# Editing a minibinder against methylglyoxal synthase

The target, bacterial methylglyoxal synthase: MKIALIAHDKKKDLIIEFSKLHEAYLKTHQLYATGTTGKKIMEHTNLSVNLKKSGPLGGDQEIGSMIANGKIDMVIFFRDPLTAQPHEPDVSALLRLCDVYNIPLATNPKAAELFLGELKSK

The starting binder, a helical protein of 81 residues: SELTPEEIAEELLEIARAYSSGEISYEELKRNMNEFFERYGIEDDDAQFLLWVAVFAYRLGLINPEEFLRYAKNVIRSAQQ

Co-folded model of the target and the binder:
């Protein structure tokens, strides 16, 4: 799968820890992230992450353009569940964009594990 | 003197309205967005991506102004913490 990895600045640790814990499964996929997030993941893992620009729909170099052109199969977006209520608006626009392009969005580690098929391999 | 995340989100909505109406081009939008990020210290690439998502979701008619502002203010608040 082609997987986009997104996290707020305050949530980079969560996606880094997820990437470390699930490195073996993620290694079999094509990974995409913004430059800052992707660099941090590669600093803490042996994963290969394709670094993309932050702007959506702005050209071949941007994650949003890849989503719009069917180049992304799944988005992982982690946020702090303790400071955000369920259905907090900080995900709503991304969710609607993913819905338009029929792309799964995982907002927590368990959902991401299910989408990766890790739970089935137990 | 300091703007709240809500007031900052309102500035972003005005940029999004200008782009949706055709008042500014995509190249002007890119310049305005980069200036916006610099002005308010939004340096995180993922926060910038999420705010770009708001602008394009608004352009596509996927969110209304109220939904835009609630989404953008929370992204801005998180980016400033």

The site considered here includes the target's helical stretches D60–N69 and S92–Y101, strand residues I6, A7 and F77, and loops around H8, T34, P56 and D90. It mixes hydrophobic side chains with charged and polar ones.

Every structure and outcome below is computed, and none is measured. Each variant is made from, and compared with, the best design so far, called the baseline. Edits always name binder residues. The first baseline is the starting binder, which the model cannot place on the target with confidence.

Variant 1. E67Q removes a negative charge from helix 4, at a residue with no known contacts. The ranking is essentially unchanged, and the edit is dropped. The binder's placement remains uncertain, so there is no interface to interpret.

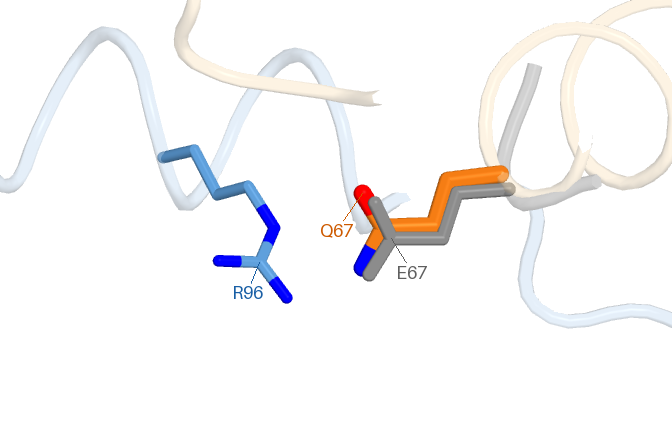
E67Q near target R96, with the old side chain gray, the new one orange and target residues blue. Dashes in these pictures mark polar contacts in a single prediction; the text goes by what most predictions agree on, which may be fewer bonds.

Variant 2. D44P+D46S+F49L removes acids from the loop before helix 3 and from the helix itself, and replaces a nearby ring with leucine. None of these positions has an established partner. This variant ranks worse. It too lacks a reliable pose, leaving no contacts to explain the drop.

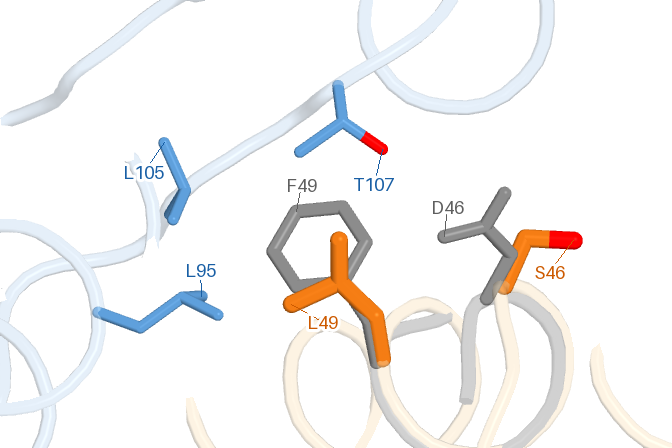
F49L and D46S with target L95, L105 and T107, the old binder laid onto the new pose.

Variant 3. L50V+Y71F+S78T makes conservative swaps in helices 3 and 4 of the still unplaced binder. By the model, the result is less likely to bind. No dependable complex emerges to show why, and the starting binder remains the baseline.

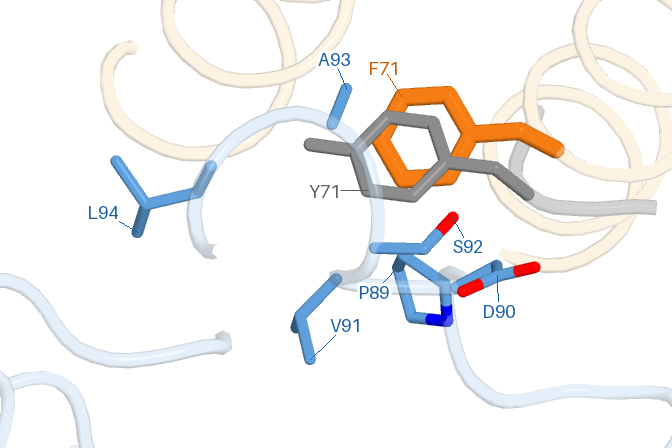
Y71F beside target residues P89 through L94.

Variant 4. D44K+Y71I+S78Y reverses a loop charge, removes one ring from helix 4 and adds another farther along, again with no prior contacts to go on. Predicted affinity rises sharply, and this becomes the baseline. The binder now has a defined position: K44 lies against target D9, I71 against target D90, S92 and A93, and Y78 against target H8, H87, E88 and P89. Lysine plausibly suits an acidic neighbor better than aspartate, and tyrosine can reach loops that serine cannot, but the edits share the credit.

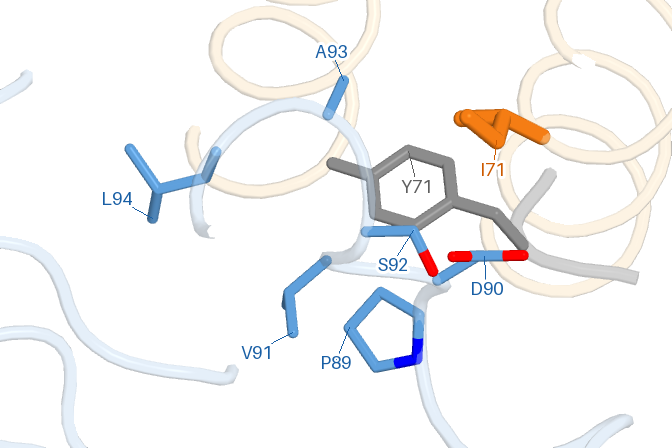
Y71I beside target P89, D90, S92, A93 and L94.

Variant 5. The edits are D46S+I71S+V75H+Q81Y. Binder D46 touches target H8 and F77 and hydrogen-bonds to the D9 backbone. I71 and V75 both meet target D90, while the terminal Q81 bonds to target H87 and the P86 backbone. The modelled interface deteriorates severely. S46 retains only H8, S71 grazes D90, and Y81 finds no lasting partner. H75 gains a bond to the D90 backbone, apparently too little to offset these losses.

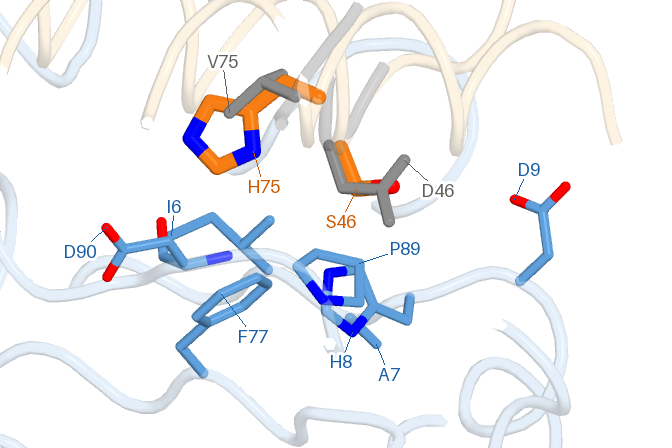
D46S and V75H with target H8, D9, F77, P89 and D90.

Variant 6. F49Y adds a hydroxyl to a helix 3 ring surrounded by target I6, T34, I63, I67, F77 and L94. Predicted affinity falls steeply, and the model can no longer place the binder. This lone edit is informative: the largely hydrophobic pocket probably lacks either room for the hydroxyl or a partner to replace the water it must shed.

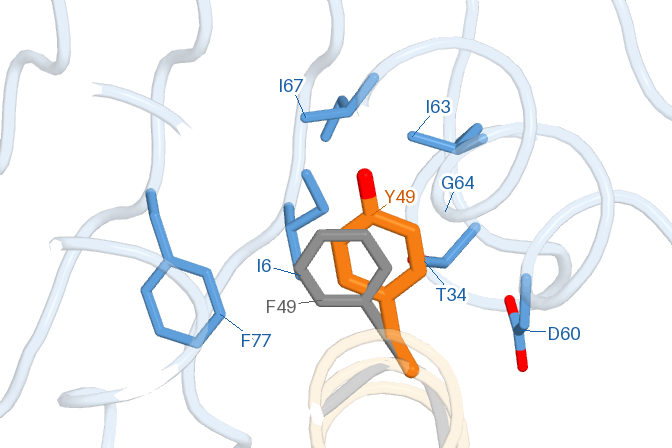
F49Y with target I6, T34, I63, I67 and F77, the variant laid onto the earlier pose.

Variant 7. Y26K+D45S+L62E changes separate parts of the binder. Y26, in helix 2, brushes target Q61, E62 and S65. D45, in helix 3, forms a salt bridge with target K12 and hydrogen bonds with T34 and T37. Loop residue L62 rests on target L97 and V100. The variant ranks far worse and has no trustworthy pose. Losing the salt bridge and putting an acid on a hydrophobic patch are both plausible causes.

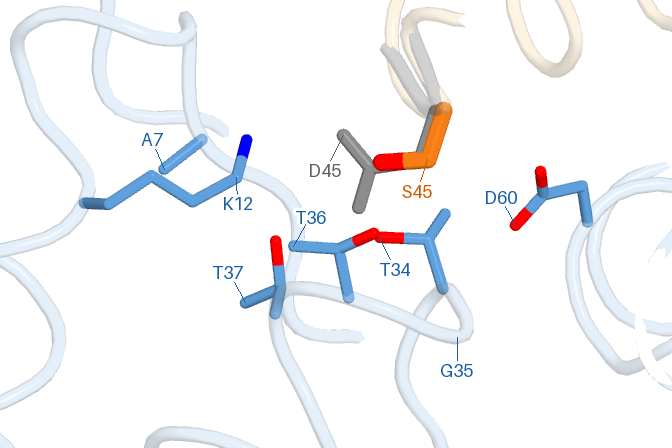
D45S with target K12, T34, T36 and T37, the variant laid onto the earlier pose.

Variant 8. N74K replaces a helix 4 residue that hydrogen-bonds to target D90. Predicted affinity holds about level, so the baseline stays. K74 touches D90 without forming a salt bridge, while binder L60 and V75 lose contact with target A68 and D90, respectively. Placing opposite charges near each other does not guarantee a gain.

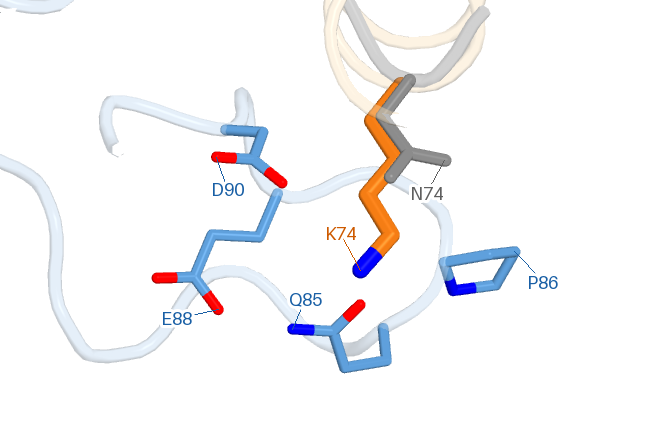
N74K with target Q85, P86, E88 and D90.

Variant 9. D46K+L60M+L62V reverses the charge beside target H8, D9 and F77, and reshapes the leucines touching target A68 (binder L60) and target L97 and V100 (binder L62). The model finds this variant much less likely to bind. K46 trades the aspartate's contacts for target P89, M60 makes only glancing contact, and V62 loses target L97. Binder D45 also lets go of target T34 and T36, suggesting that the disturbance spreads to a neighboring anchor.

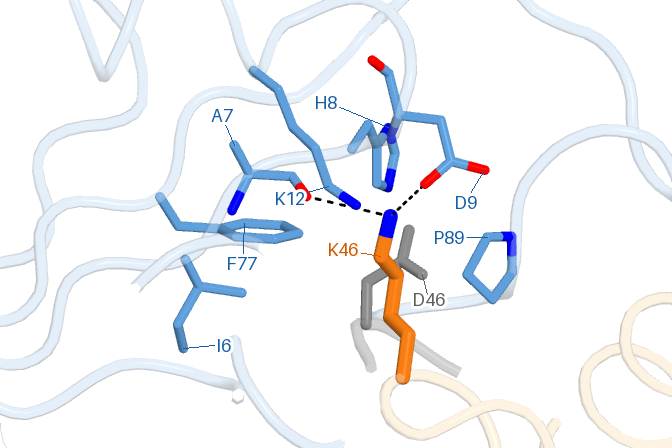
D46K with target H8, D9, K12, F77 and P89.

Variant 10. Next is L50V+A57G+I63M+N74S. Binder L50 sits among target F77, P89, V91 and L94. A57 and I63 lightly touch target A93 and R96, respectively, and N74 bonds to target D90. A large fall in predicted affinity follows. V50 keeps F77 and meets D90 but loses the other hydrophobic partners, and G57 has no stable contact. M63 reaches target A93, and S74 bonds to the target's E88 backbone. Poorer filling at position 50 and a helix-weakening glycine are likely contributors.

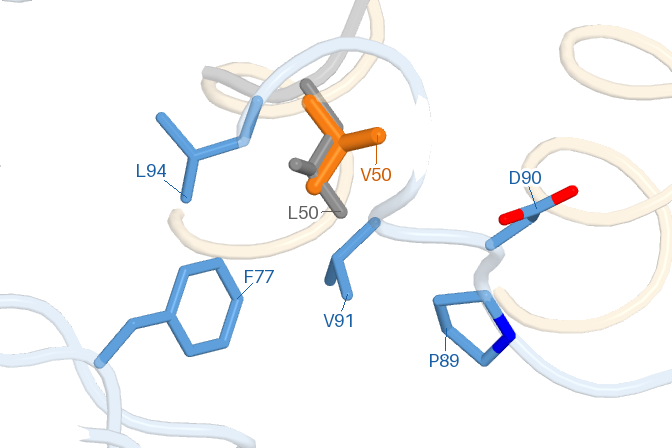
L50V with target F77, P89, D90, V91 and L94.

Variant 11. L60K+E67S+V75R alters the leucine on target A68, the glutamate salt-bridged to target R96, and the valine on target D90. The ranking is much worse, with no clear placement for the binder. The missing salt bridge or the bulky arginine could be responsible, but the effects of these edits cannot be separated.

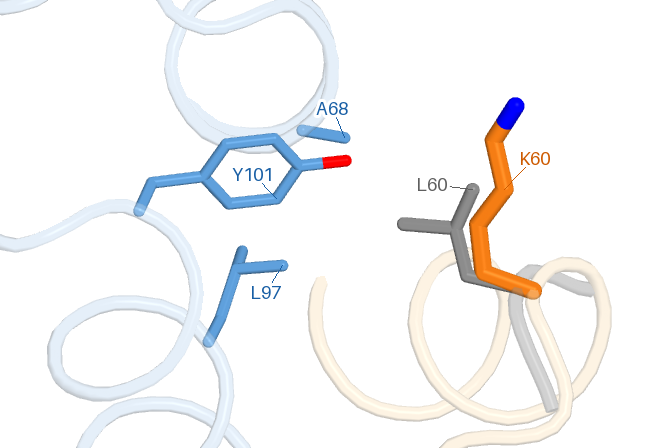
L60K with target A68, L97 and Y101, the variant laid onto the earlier pose.

Variant 12. V75I adds one carbon to the helix 4 side chain resting on target D90. By the model, this variant is more likely to bind, and it becomes the baseline. I75 only skims target P89 and D90, and binder Q81 loses its bond to target H87, so the contacts do not explain the gain.

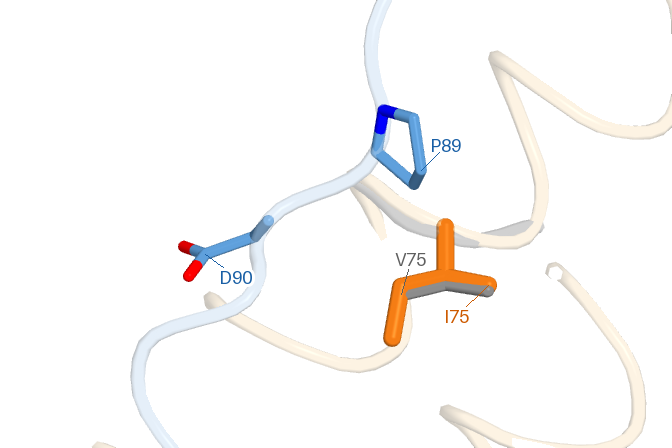
V75I beside target P89 and D90.

Variant 13. F49Y+I63T+E67Q+I75M changes the ring in the hydrophobic pocket, the binder's I63 and E67, both of which meet target R96, and the lightly engaged I75. Predicted affinity falls heavily, and the pose becomes uncertain. F49Y did the same alone and may suffice here. E67Q also removes the charge needed for the R96 salt bridge, a cost that variant 1, with no defined interface, could not test.

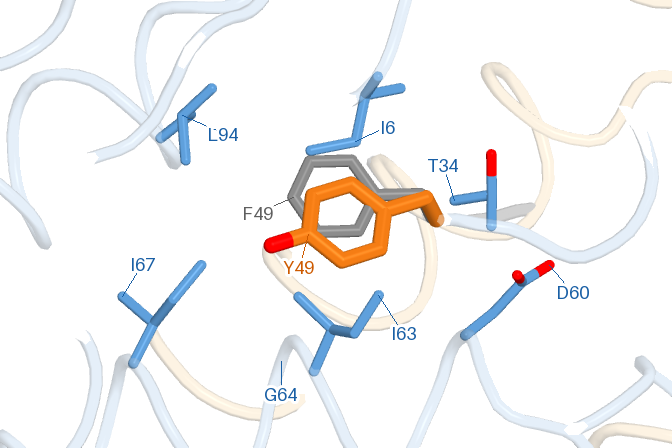
F49Y with target I6, T34, I63, I67 and L94, the variant laid onto the earlier pose.

Variant 14. F56L replaces a helix 3 ring lying over target G64 and S65. The modelled interface deteriorates. L56 keeps only G64, and binder L50, L60 and I71 each lose a contact. Binder K44 gains a salt bridge to target D9, but binder D45 and D46 also come close to that like charge. A broad ring probably covers the flat helix surface around the glycine better than leucine does.

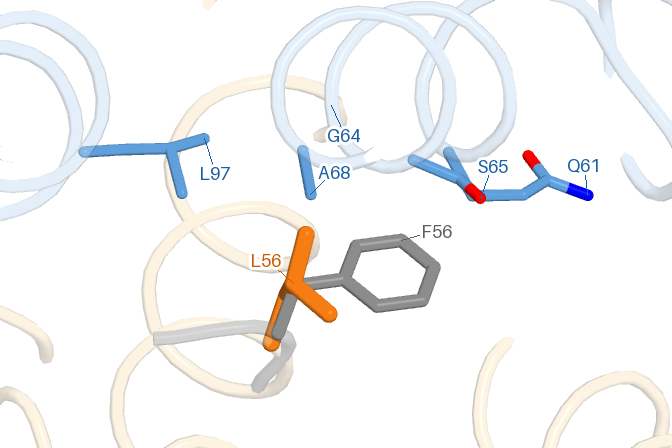
F56L with target Q61, G64, S65 and A68.

Variant 15. The edits are K30A+W52F+L60K+N74S. In this baseline, binder K30 grazes target P56 and Q61, W52 rests on Q61, L60 touches target Y101, and N74 bonds to target Q85 and the D90 backbone. Predicted affinity rises, and the whole set joins the baseline. A30 meets target L57 and bonds through its backbone to Q61, while F52 covers target D60 and Q61. K60 hydrogen-bonds to target N69, Y101 and the A68 backbone, and S74 keeps the D90 backbone bond. Binder Y26 also settles onto target Q61 and S65, perhaps because smaller side chains let helix 2 approach. L60K and N74S each appeared in a losing variant earlier, so a group's result is no verdict on each member.

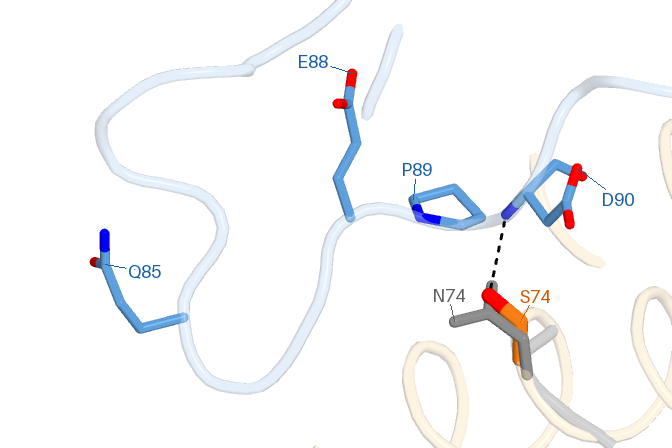
N74S with target Q85, E88, P89 and D90.

Variant 16. F37W enlarges a helix 2 ring that has no persistent target contact. The variant ranks worse and is set aside. W37 stays off the target too, yet binder Y26 loses its hold on target Q61 and its bond to E62, while I75 gains contact with target P89. The larger ring may shift helix 2 from within the binder.

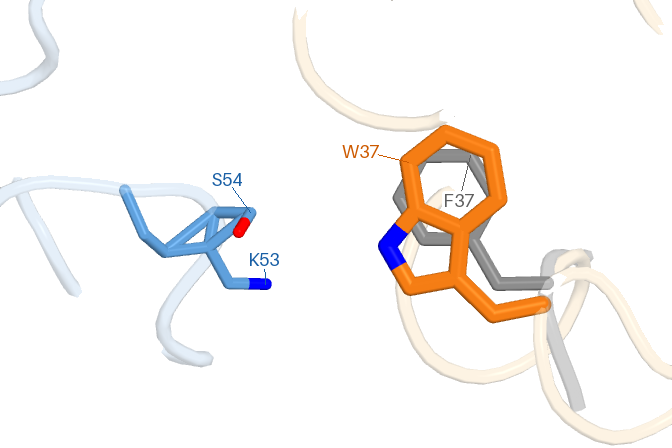
F37W with target K53 and S54.

The best design is variant 15, carrying K30A+D44K+W52F+L60K+Y71I+N74S+V75I+S78Y. It ranks far better than the start and has a confidently predicted interface.

Its sequence: SELTPEEIAEELLEIARAYSSGEISYEELARNMNEFFERYGIEKDDAQFLLFVAVFAYRKGLINPEEFLRIAKSIIRYAQQ

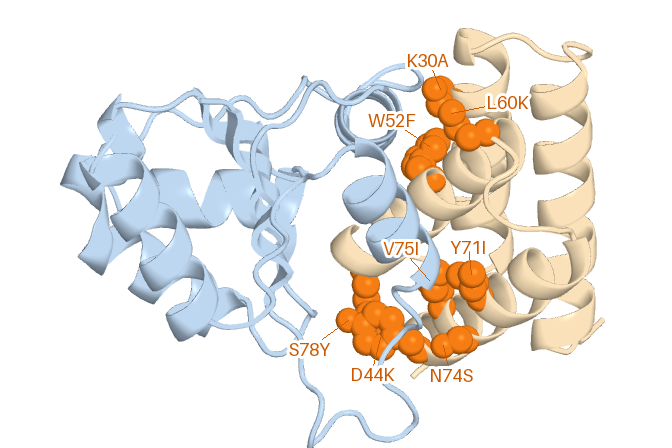
The final complex, with the target pale blue, the binder pale orange and side chains that differ from the start as orange spheres.

For this target, the predictions favor a hydrophobic face on binder helix 3. The clearest single-edit evidence supports F49, in the pocket lined by target I6, I63, I67, F77 and L94, and F56, across target G64 and S65. Binder L50, V53, A57 and L62 extend that face toward target V91, A93, L94, L97 and V100.

Around it, the predictions favor matched polar groups, although these were edited at the interface only in combinations: binder D45 at target K12 and its nearby threonines, D46 at the target's D9 backbone, E67 at target R96, and K60 at target N69 and Y101. Binder I71, S74, I75 and Y78 follow the target's loop around P89 and D90, with K44 beside target D9. A small residue at binder position 30 and phenylalanine at 52 accompany close contact between binder Y26 and target Q61.

The predictions argue against a hydroxyl on the ring at 49, leucine at 56 and tryptophan at 37. More tentatively, they discourage shortening L50, putting a charge at 62, or removing the acids at 45, 46 and 67.